# Designing a minibinder against an Archease domain

Let's begin with a leucine. It sits beside a proline in a loop of our target, an Archease domain-containing protein from an unclassified Gemmatimonadota bacterium, and two helices of our 63-residue starting binder close in on it. Every structure and binding effect here is a prediction, and any of them could be mistaken.

Here is the target: MGARVAPFFPNSVRLSSTRFLDDPPGRPSVTPYRFVPHTADVAAELRAESERGLYQAGVDALRNLLVGTSPVRSLEQRPIAVRGTDPTERLVRFLGDVLYLYDTERFLPDRVLPLGVSGEPFDPARHHALREVKAVTYHGAAVVPDGDGYRATLVFDV

And here is the starting binder: MTYDELFNETAKKLAEIIENTGYYKLKELDKNSEEYKKIMEKVKKKYEELTKEYQEKLKKLQQ

Backbone model:
Amino acid sequence: MGARVAPFFPNSVRLSSTRFLDDPPGRPSVTPYRFVPHTADVAAELRAESERGLYQAGVDALRNLLVGTSPVRSLEQRPIAVRGTDPTERLVRFLGDVLYLYDTERFLPDRVLPLGVSGEPFDPARHHALREVKAVTYHGAAVVPDGDGYRATLVFDV
Amino acid sequence: MTYDELFNETAKKLAEIIENTGYYKLKELDKNSEEYKKIMEKVKKKYEELTKEYQEKLKKLQQ
Repeated sequence: MGARVAPFFPNSVRLSSTRFLDDPPGRPSVTPYRFVPHTADVAAELRAESERGLYQAGVDALRNLLVGTSPVRSLEQRPIAVRGTDPTERLVRFLGDVLYLYDTERFLPDRVLPLGVSGEPFDPARHHALREVKAVTYHGAAVVPDGDGYRATLVFDV
Repeated sequence: MTYDELFNETAKKLAEIIENTGYYKLKELDKNSEEYKKIMEKVKKKYEELTKEYQEKLKKLQQ
């Protein structure tokens, strides 16, 4: 039997976080200001024998941040271009495009393929959202040779 | 040919398809517009062709 092909994703409704700091503690306050919490960054170290392996490790890290150990199945595919002039740029851009799929259509990634990424849309019967990830950042990101393979650091703005 | 070489070759071809078809413009277009449909048809055709090519090469690697 031939493999099923899913060459495009459905038109998505833009989804955004609806949670912002909008309620300072009650009154009265004697100071005209207060400091409010900010989302902390999360760093991940990745190791792989190839750039492909780094993409997969990064996808696994991002999925874990979004939905923890919720099982994600490779039921659909989405195209993602590998773009950039150096390995760090390629990794950060690739993961940013994966995050964009989650932001816009709640697509959860499973496997990195040369044709993009496979996975499935978020299903509340099977998946539990753990946190928002705002961005995959270039700050602190690095891909370096490590023996016969690669080591990478990524920073997620959560 | 190794799997990593096949992966990189195919990924490069996909990046060219995405660039040349204007796939990223779809984010900004009305799904019902003629431009959306035109780009989507072009992308779908080339994506399916590349998928078939990849699957054939992958099968040969697994022999």

That leucine is the target's Leu115, touched by the binder's Thr10 and Leu14 from helix 1 and Tyr47, Leu50 and Thr51 from helix 3. Around it, the target offers Pro114, a stretch running from Gln77 to Arg83, and Arg52, which forms a salt bridge with the binder's Asp4.

All changes are made in the binder. We compare each mutant with the baseline, the best design so far, which stays in place unless a mutant beats it.

## Y3S

Once Y3S is made, the predicted interaction with the target is badly undermined. Tyr3, early in helix 1, lies against the target's Arg52, which serine hardly reaches. The binder shifts, and its Tyr47 loses a hydrogen bond to the target's Leu115 backbone. The ring plausibly helps steady this end of the helix.

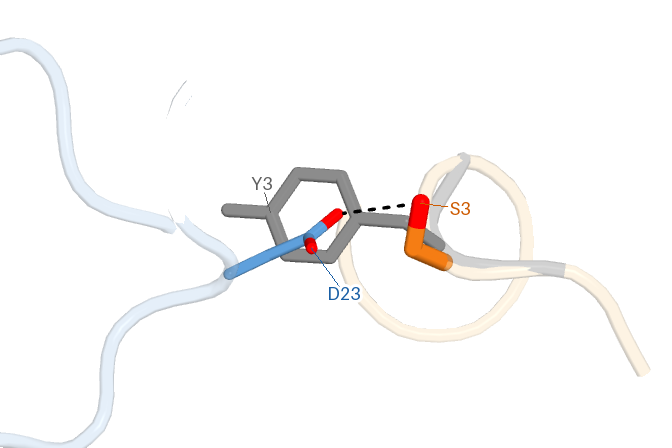
Y3S near the target's Asp23, with the old side chain in gray, the new one in orange and target residues in blue. The close-ups each come from a single predicted structure, whose polar contacts are dashed; the discussion ignores those that don't recur across predictions.

## L14E/Y23F

The L14E/Y23F mutant is predicted to be a far worse binder than the baseline. Leu14 rests on the target's Pro79 and Leu115, and Tyr23, in helix 2, on its Phe9 and Pro79. The mutant has no reliable placement, so we have no new contacts to read. Burying a charge at position 14 could be costly, but the missing hydroxyl at 23 may matter too.

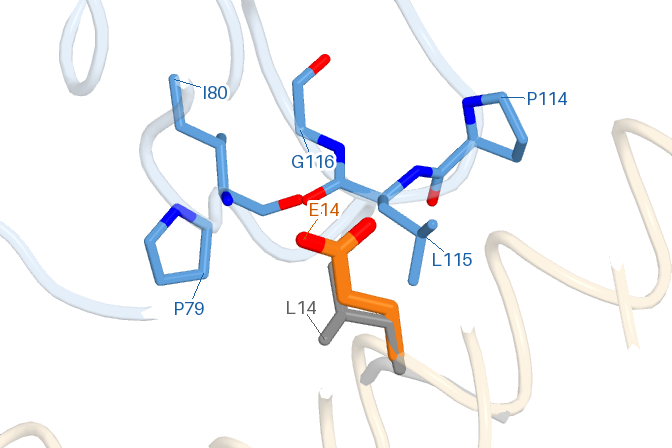
L14E, overlaid on the baseline's pose, with the target's Pro79, Ile80, Pro114 and Leu115.

## F7Q/Y23W

With F7Q/Y23W in place, predicted binding falls steeply. Phe7, in helix 1, spans the target's Arg52, Val112, Leu113 and Pro114. Glutamine trades that broad ring for a polar amide, while tryptophan adds bulk where Tyr23 meets the target. Again no dependable pose emerges, and either change could be responsible.

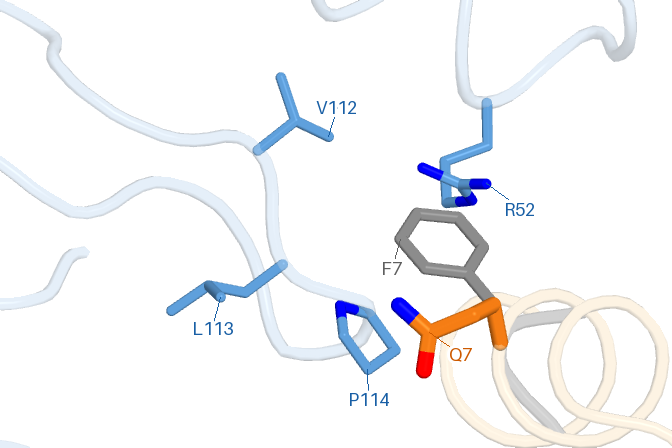
F7Q, overlaid on the baseline's pose, with the target's Arg52, Val112, Leu113 and Pro114.

## L14N/A15L

The L14N/A15L mutant is expected to bind more strongly. Where Leu14 offered only nonpolar contact, Asn14 hydrogen-bonds to the backbone of the target's Ile80, Pro114 and Leu115, while still touching Leu115. Leu15, like the alanine before it, only grazes the target around Ala81 and Val82.

The binder resettles, bringing its Asp4 onto the target's Ser50 and its Ala11 onto Val82, though Tyr47 gives up a hydrogen bond to Gln77. An uncharged amide satisfying exposed backbone is an attractive explanation, but the two changes arrive together. Both go into the baseline.

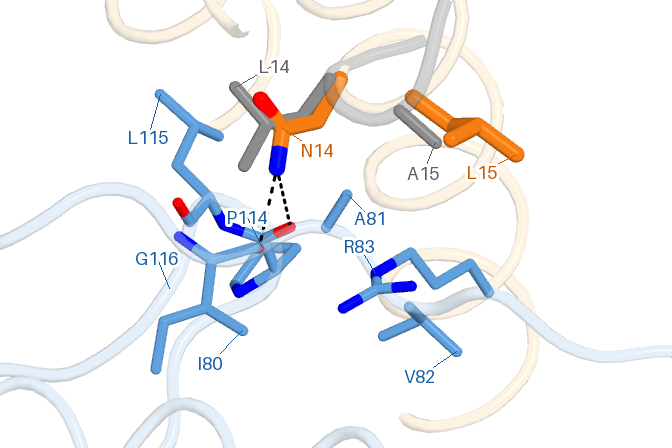
L14N/A15L with the target's Ile80 to Arg83, Pro114 and Leu115.

## I18K

Against the target, the I18K mutant performs worse than the baseline in the prediction. Lysine touches the target's Ala81, as Ile18 does from helix 1, but the pose moves and the binder's Tyr23 and Tyr47 both leave the target's Pro79. A flexible, charged side chain may be a poor match for this nonpolar patch.

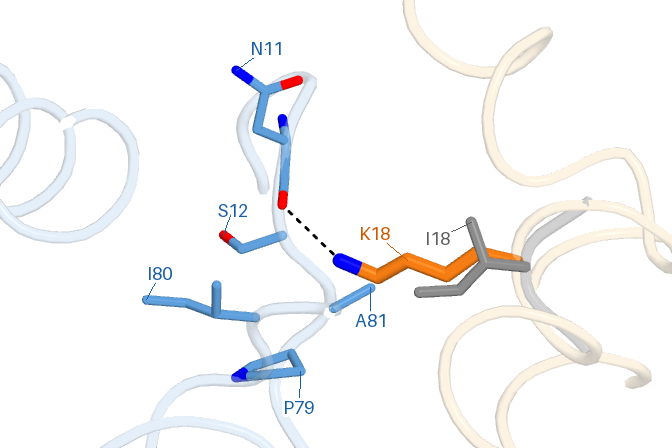
I18K with the target's Pro79, Ile80 and Ala81.

## A11Y/N14F

Once A11Y/N14F is made, the modelled interaction is greatly weakened. Tyr11 keeps alanine's contacts with the target's Val82 and Pro114 and adds a hydrogen bond to the Val82 backbone. Phe14 spreads across Pro79, Ile80, Ala81 and Leu115, but forfeits asparagine's hydrogen bonds.

The binder shifts, its Asp4 leaving the target's Ser50 and its Phe7 leaving Tyr55. Perhaps two rings a turn apart are more than this face of helix 1 can accommodate.

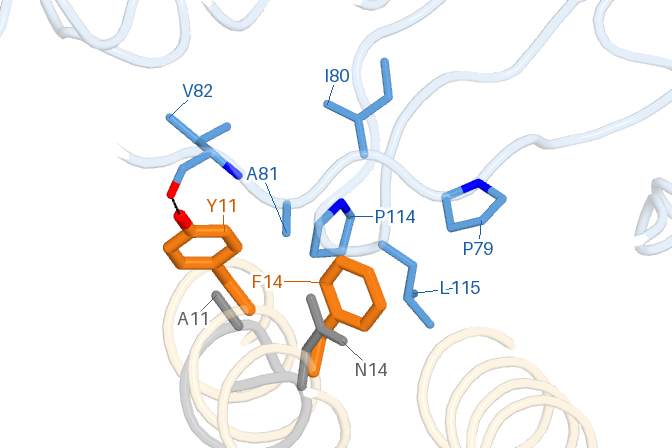
A11Y/N14F with the target's Pro79 to Val82, Pro114 and Leu115.

## F7W/A11L

As a binder for this target, F7W/A11L is predicted to be much worse than the baseline. Trp7 keeps most of phenylalanine's partners but misses the target's Tyr55, and Leu11 reaches only what alanine already reached. The binder's Asp4 again loses the target's Ser50. Extra bulk may disturb the seating of helix 1, though we can't say which change does it.

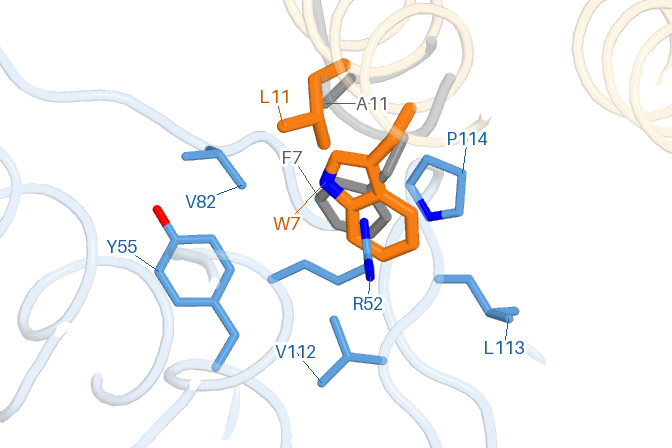
F7W/A11L with the target's Arg52, Tyr55, Val82 and Val112 to Pro114.

## L15M

With L15M in place, computed binding falls. Leu15 merely brushes the target's Ala81, Val82 and Arg83, whereas methionine settles onto Ala81 and Arg83. So there is firmer contact and yet a poorer result, which the contacts don't explain.

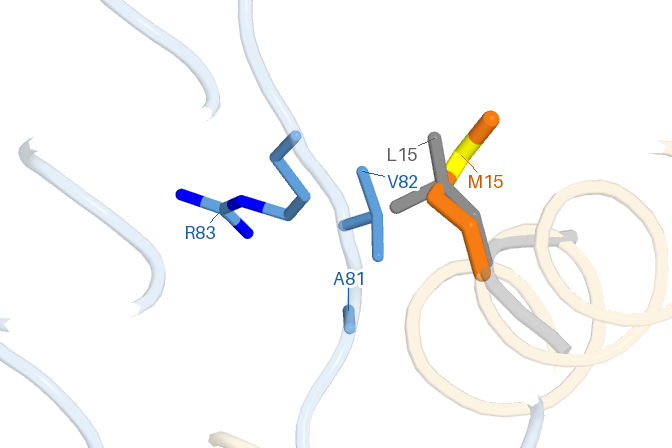
L15M with the target's Ala81, Val82 and Arg83.

## T51Y

The T51Y mutant probably binds less strongly, according to the prediction. In the baseline, Thr51 in helix 3 only skims the target's Leu115. Tyrosine makes real contact there, but the binder moves as well. The ring may be fitting in at the expense of the surrounding interface.

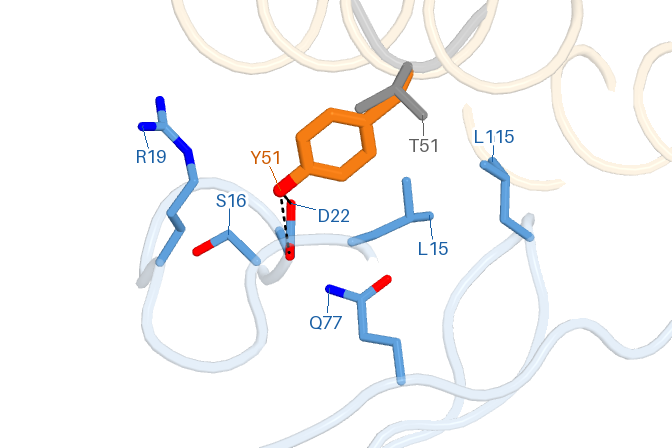
T51Y with the target's Gln77 and Leu115, along with Leu15, Ser16, Arg19 and Asp22.

## V43F

Against the target, the V43F mutant is predicted to outperform the baseline. Val43, in helix 3, has no lasting contact with the target, while phenylalanine reaches its Pro79. Aromatic faces pack well against proline rings, which likely helps here.

As the pose adjusts, the binder's Thr10 and Tyr54 meet the target's Leu115, and Tyr47 regains its hydrogen bond to Gln77. Asn14 loses its bond to the Leu115 backbone. We carry Phe43 forward.

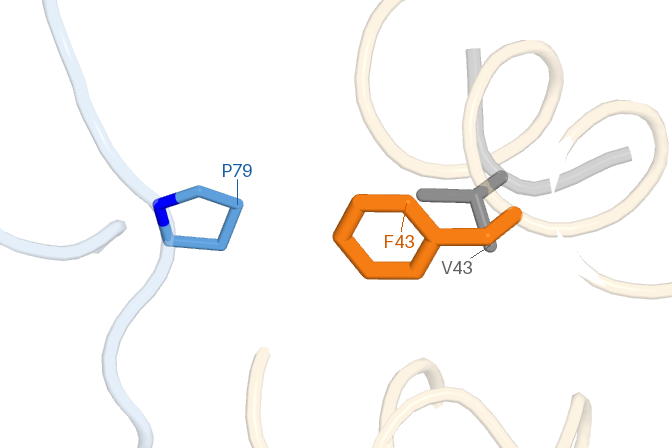
V43F with the target's Pro79.

## I18F/N32D

Once I18F/N32D is made, the predicted interaction is strengthened. Ile18 touches only the target's Ala81, but Phe18 covers Pro79, Ile80 and Ala81. The binder's Leu15 and Tyr24 gain contact with Ala81 and Arg83 respectively, while its Tyr23 leaves Pro79.

Position 32, in a binder loop, stays clear of the target with either residue. The ring is therefore the likelier cause, although we haven't seen it alone. Both changes join the baseline.

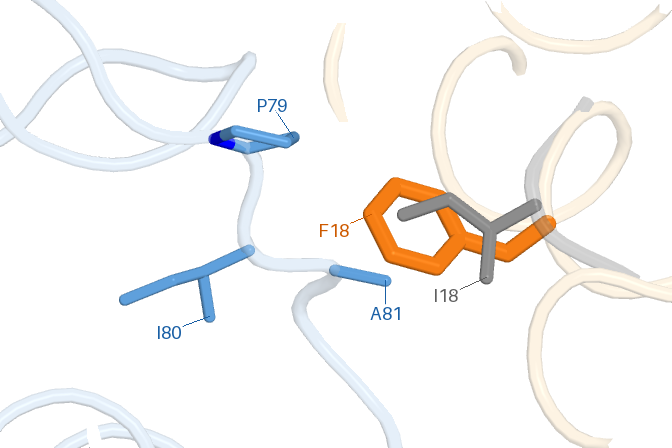
I18F with the target's Pro79, Ile80 and Ala81.

## A11T

The A11T mutant is predicted to be about as good a binder as the baseline. Threonine touches the target's Val82 and Pro114, just as alanine does, with a shift in pose. There seems to be room for a modest side chain here, with nothing gained, so Ala11 stays.

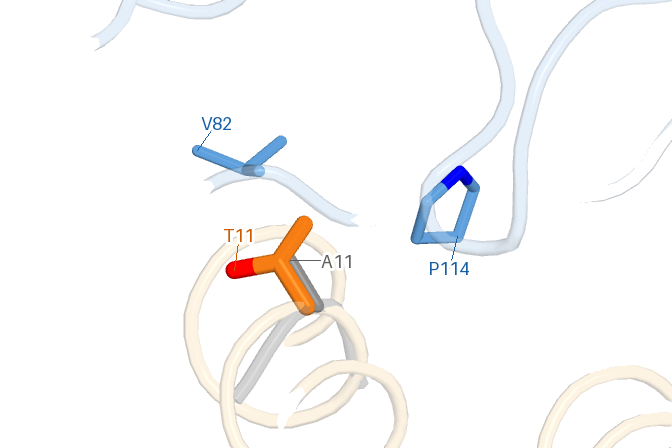
A11T with the target's Val82 and Pro114.

## Y47L

With Y47L in place, modelled binding stays roughly level. Tyr47, in helix 3, lies on the target's Pro79 and Leu115 and hydrogen-bonds to Gln77 and the Leu115 backbone. Leucine keeps only Pro79, and as the binder shifts, its Thr10, Ala11 and Tyr24 also shed contacts. The contacts don't tell us why this costs so little. We keep the tyrosine.

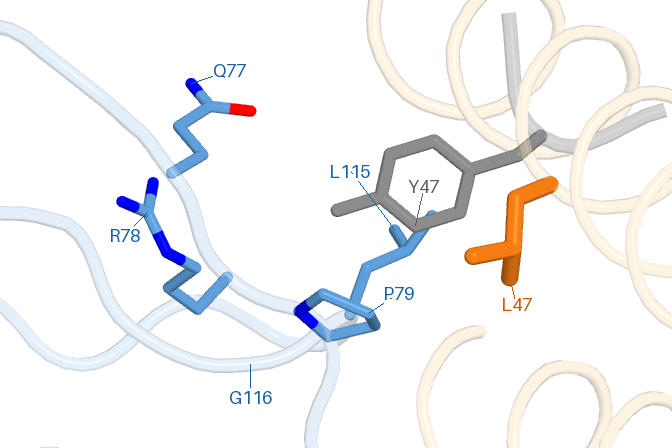
Y47L with the target's Gln77, Pro79 and Leu115.

## L15F/Y47F

The L15F/Y47F mutant is expected to bind about as strongly as the baseline. Phe15 meets the target's Ala81 and Arg83, as leucine does. Phe47 stays on Pro79 and Leu115 without tyrosine's hydrogen bonds. Together with Y47L, this suggests that those bonds add little, perhaps because water serves their partners equally well. Neither change is adopted.

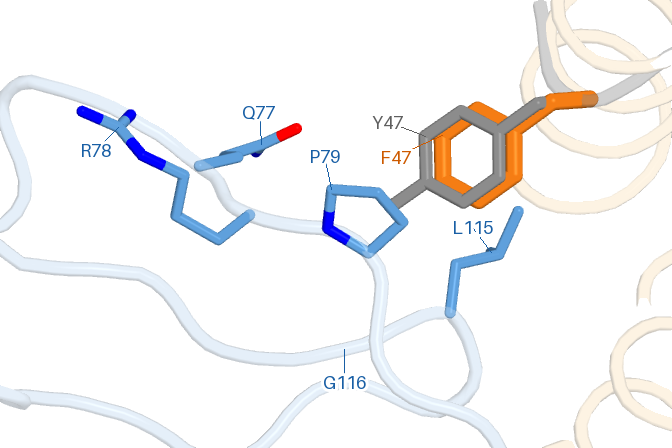
Y47F with the target's Gln77, Pro79 and Leu115.

## N14W/L15K

Against the target, N14W/L15K is computed to do worse than the baseline. Trp14 touches the target's Pro79 and Leu115 and still bonds to the Ile80 backbone, but exchanges asparagine's Pro114 bond for one to Leu115. Lys15 loses Ala81 and keeps Arg83, a like charge. The pose shifts, and the binder's Thr10, Ala11 and Tyr24 lose contacts. Bulk at 14, repulsion at 15, or both could be at work.

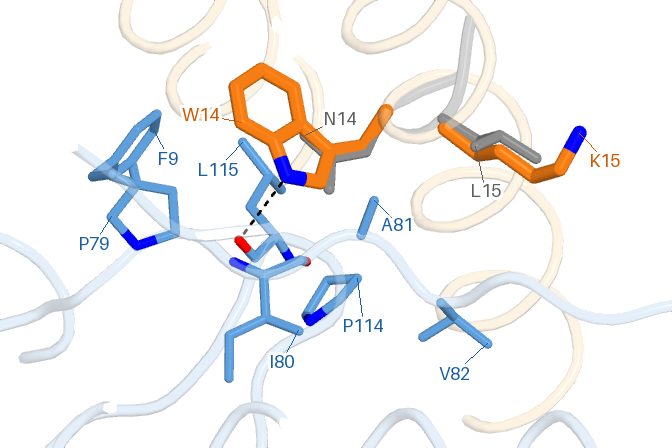
N14W/L15K with the target's Pro79 to Val82, Pro114 and Leu115.

## A11S/D30S

Once A11S/D30S is made, the predicted interaction is essentially preserved. Serine at 11 has only faint contact with the target's Val82 and Pro114, where alanine sits firmly. Position 30, in the binder's loop, has no regular partner before or after. Both changes appear tolerated, and the baseline stands.

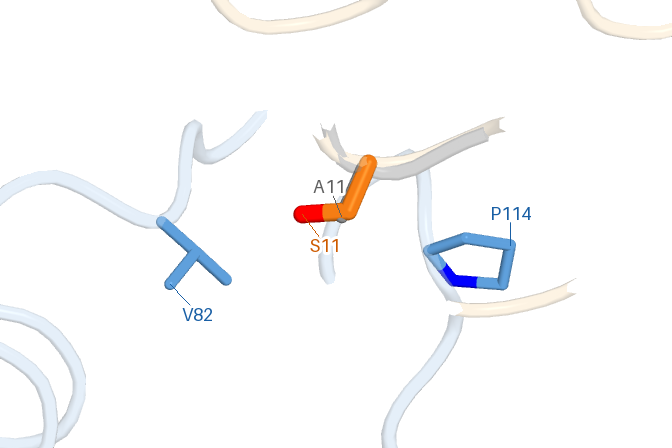
A11S with the target's Val82 and Pro114.

## K27Y/F43Q

For this target, K27Y/F43Q is predicted to be a poorer binder than the baseline. Lys27, in helix 2, has no consistent contact in the baseline, and tyrosine there finds the target's Tyr100. Meanwhile Gln43 scarcely reaches the target's Pro79, which phenylalanine covers. Given V43F, the lost ring is the natural suspect, though Tyr27 may contribute.

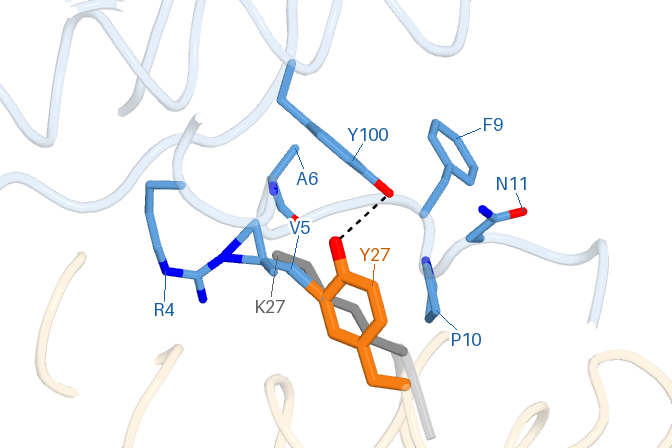
K27Y with the target's Phe9, Pro10, Asn11 and Tyr100.

## A11S/F43L

With A11S/F43L in place, predicted binding drops sharply. Ser11 again only brushes the target's Val82 and Pro114, and Leu43 no longer holds Pro79. The binder shifts, with its Thr10, Leu15 and Tyr24 coming off the target's Leu115, Ala81 and Arg83. Since Ser11 is tolerated alongside D30S, suspicion falls on position 43, where being hydrophobic seems insufficient without the ring's reach.

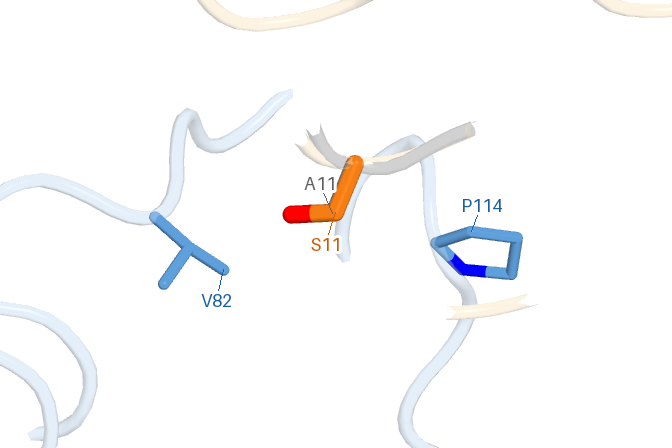
A11S with the target's Val82 and Pro114.

## A11S

The A11S mutant probably binds as strongly as the baseline, going by the prediction. Serine keeps the contact with the target's Pro114 and lets go of Val82. Because this change is neutral alone, F43L is the likely source of the previous loss. The baseline keeps Ala11.

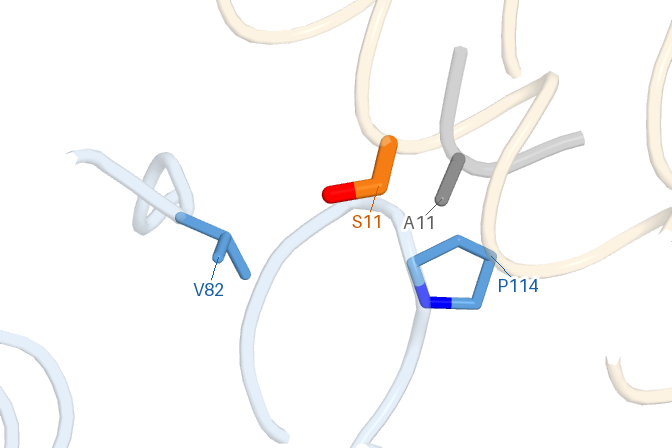
A11S with the target's Val82 and Pro114.

## What this target wants

Our best design carries L14N/A15L/I18F/N32D/V43F. It has a confidently modelled interface and is predicted to bind far better than the starting binder.

Here is its sequence: MTYDELFNETAKKNLEIFENTGYYKLKELDKDSEEYKKIMEKFKKKYEELTKEYQEKLKKLQQ

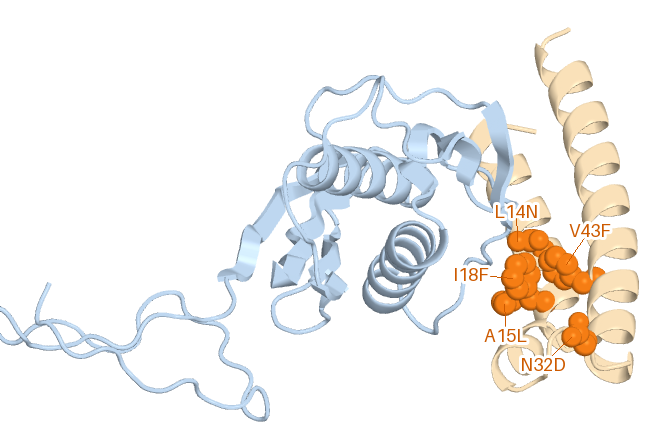
The final complex, with the target in pale blue, the binder in pale orange and the side chains that differ from the start as orange spheres.

So what do the predictions favor? First, aromatic rings around the target's Pro79. The clearest evidence is for the binder's Phe43, since valine is worse there, as are the mutants with glutamine or leucine. Phe18 appears to help from helix 1, where lysine does harm.

Second, they favor a compact, uncharged polar residue at binder position 14, where asparagine meets the target's Ile80 and Pro114 backbone. Mutants with glutamate or a large ring there all fare worse, although each carries another change. Next door, position 15 takes leucine and seems to accept phenylalanine, while methionine is disfavored.

Third, they favor keeping the front of helix 1 intact: Tyr3, which meets the target's Arg52 in the starting design, Asp4 paired with that arginine, and Phe7 across Tyr55 and Val112 to Pro114. Position 11 does best small, as alanine, serine or threonine.

Finally, the binder's Thr10, Tyr47, Leu50 and Tyr54 surround the target's Leu115. Nonpolar packing seems sufficient at 47, and tyrosine at 51 is best avoided. In these predictions, added bulk pays off around Pro79, but more contact alone is no promise of a better binder.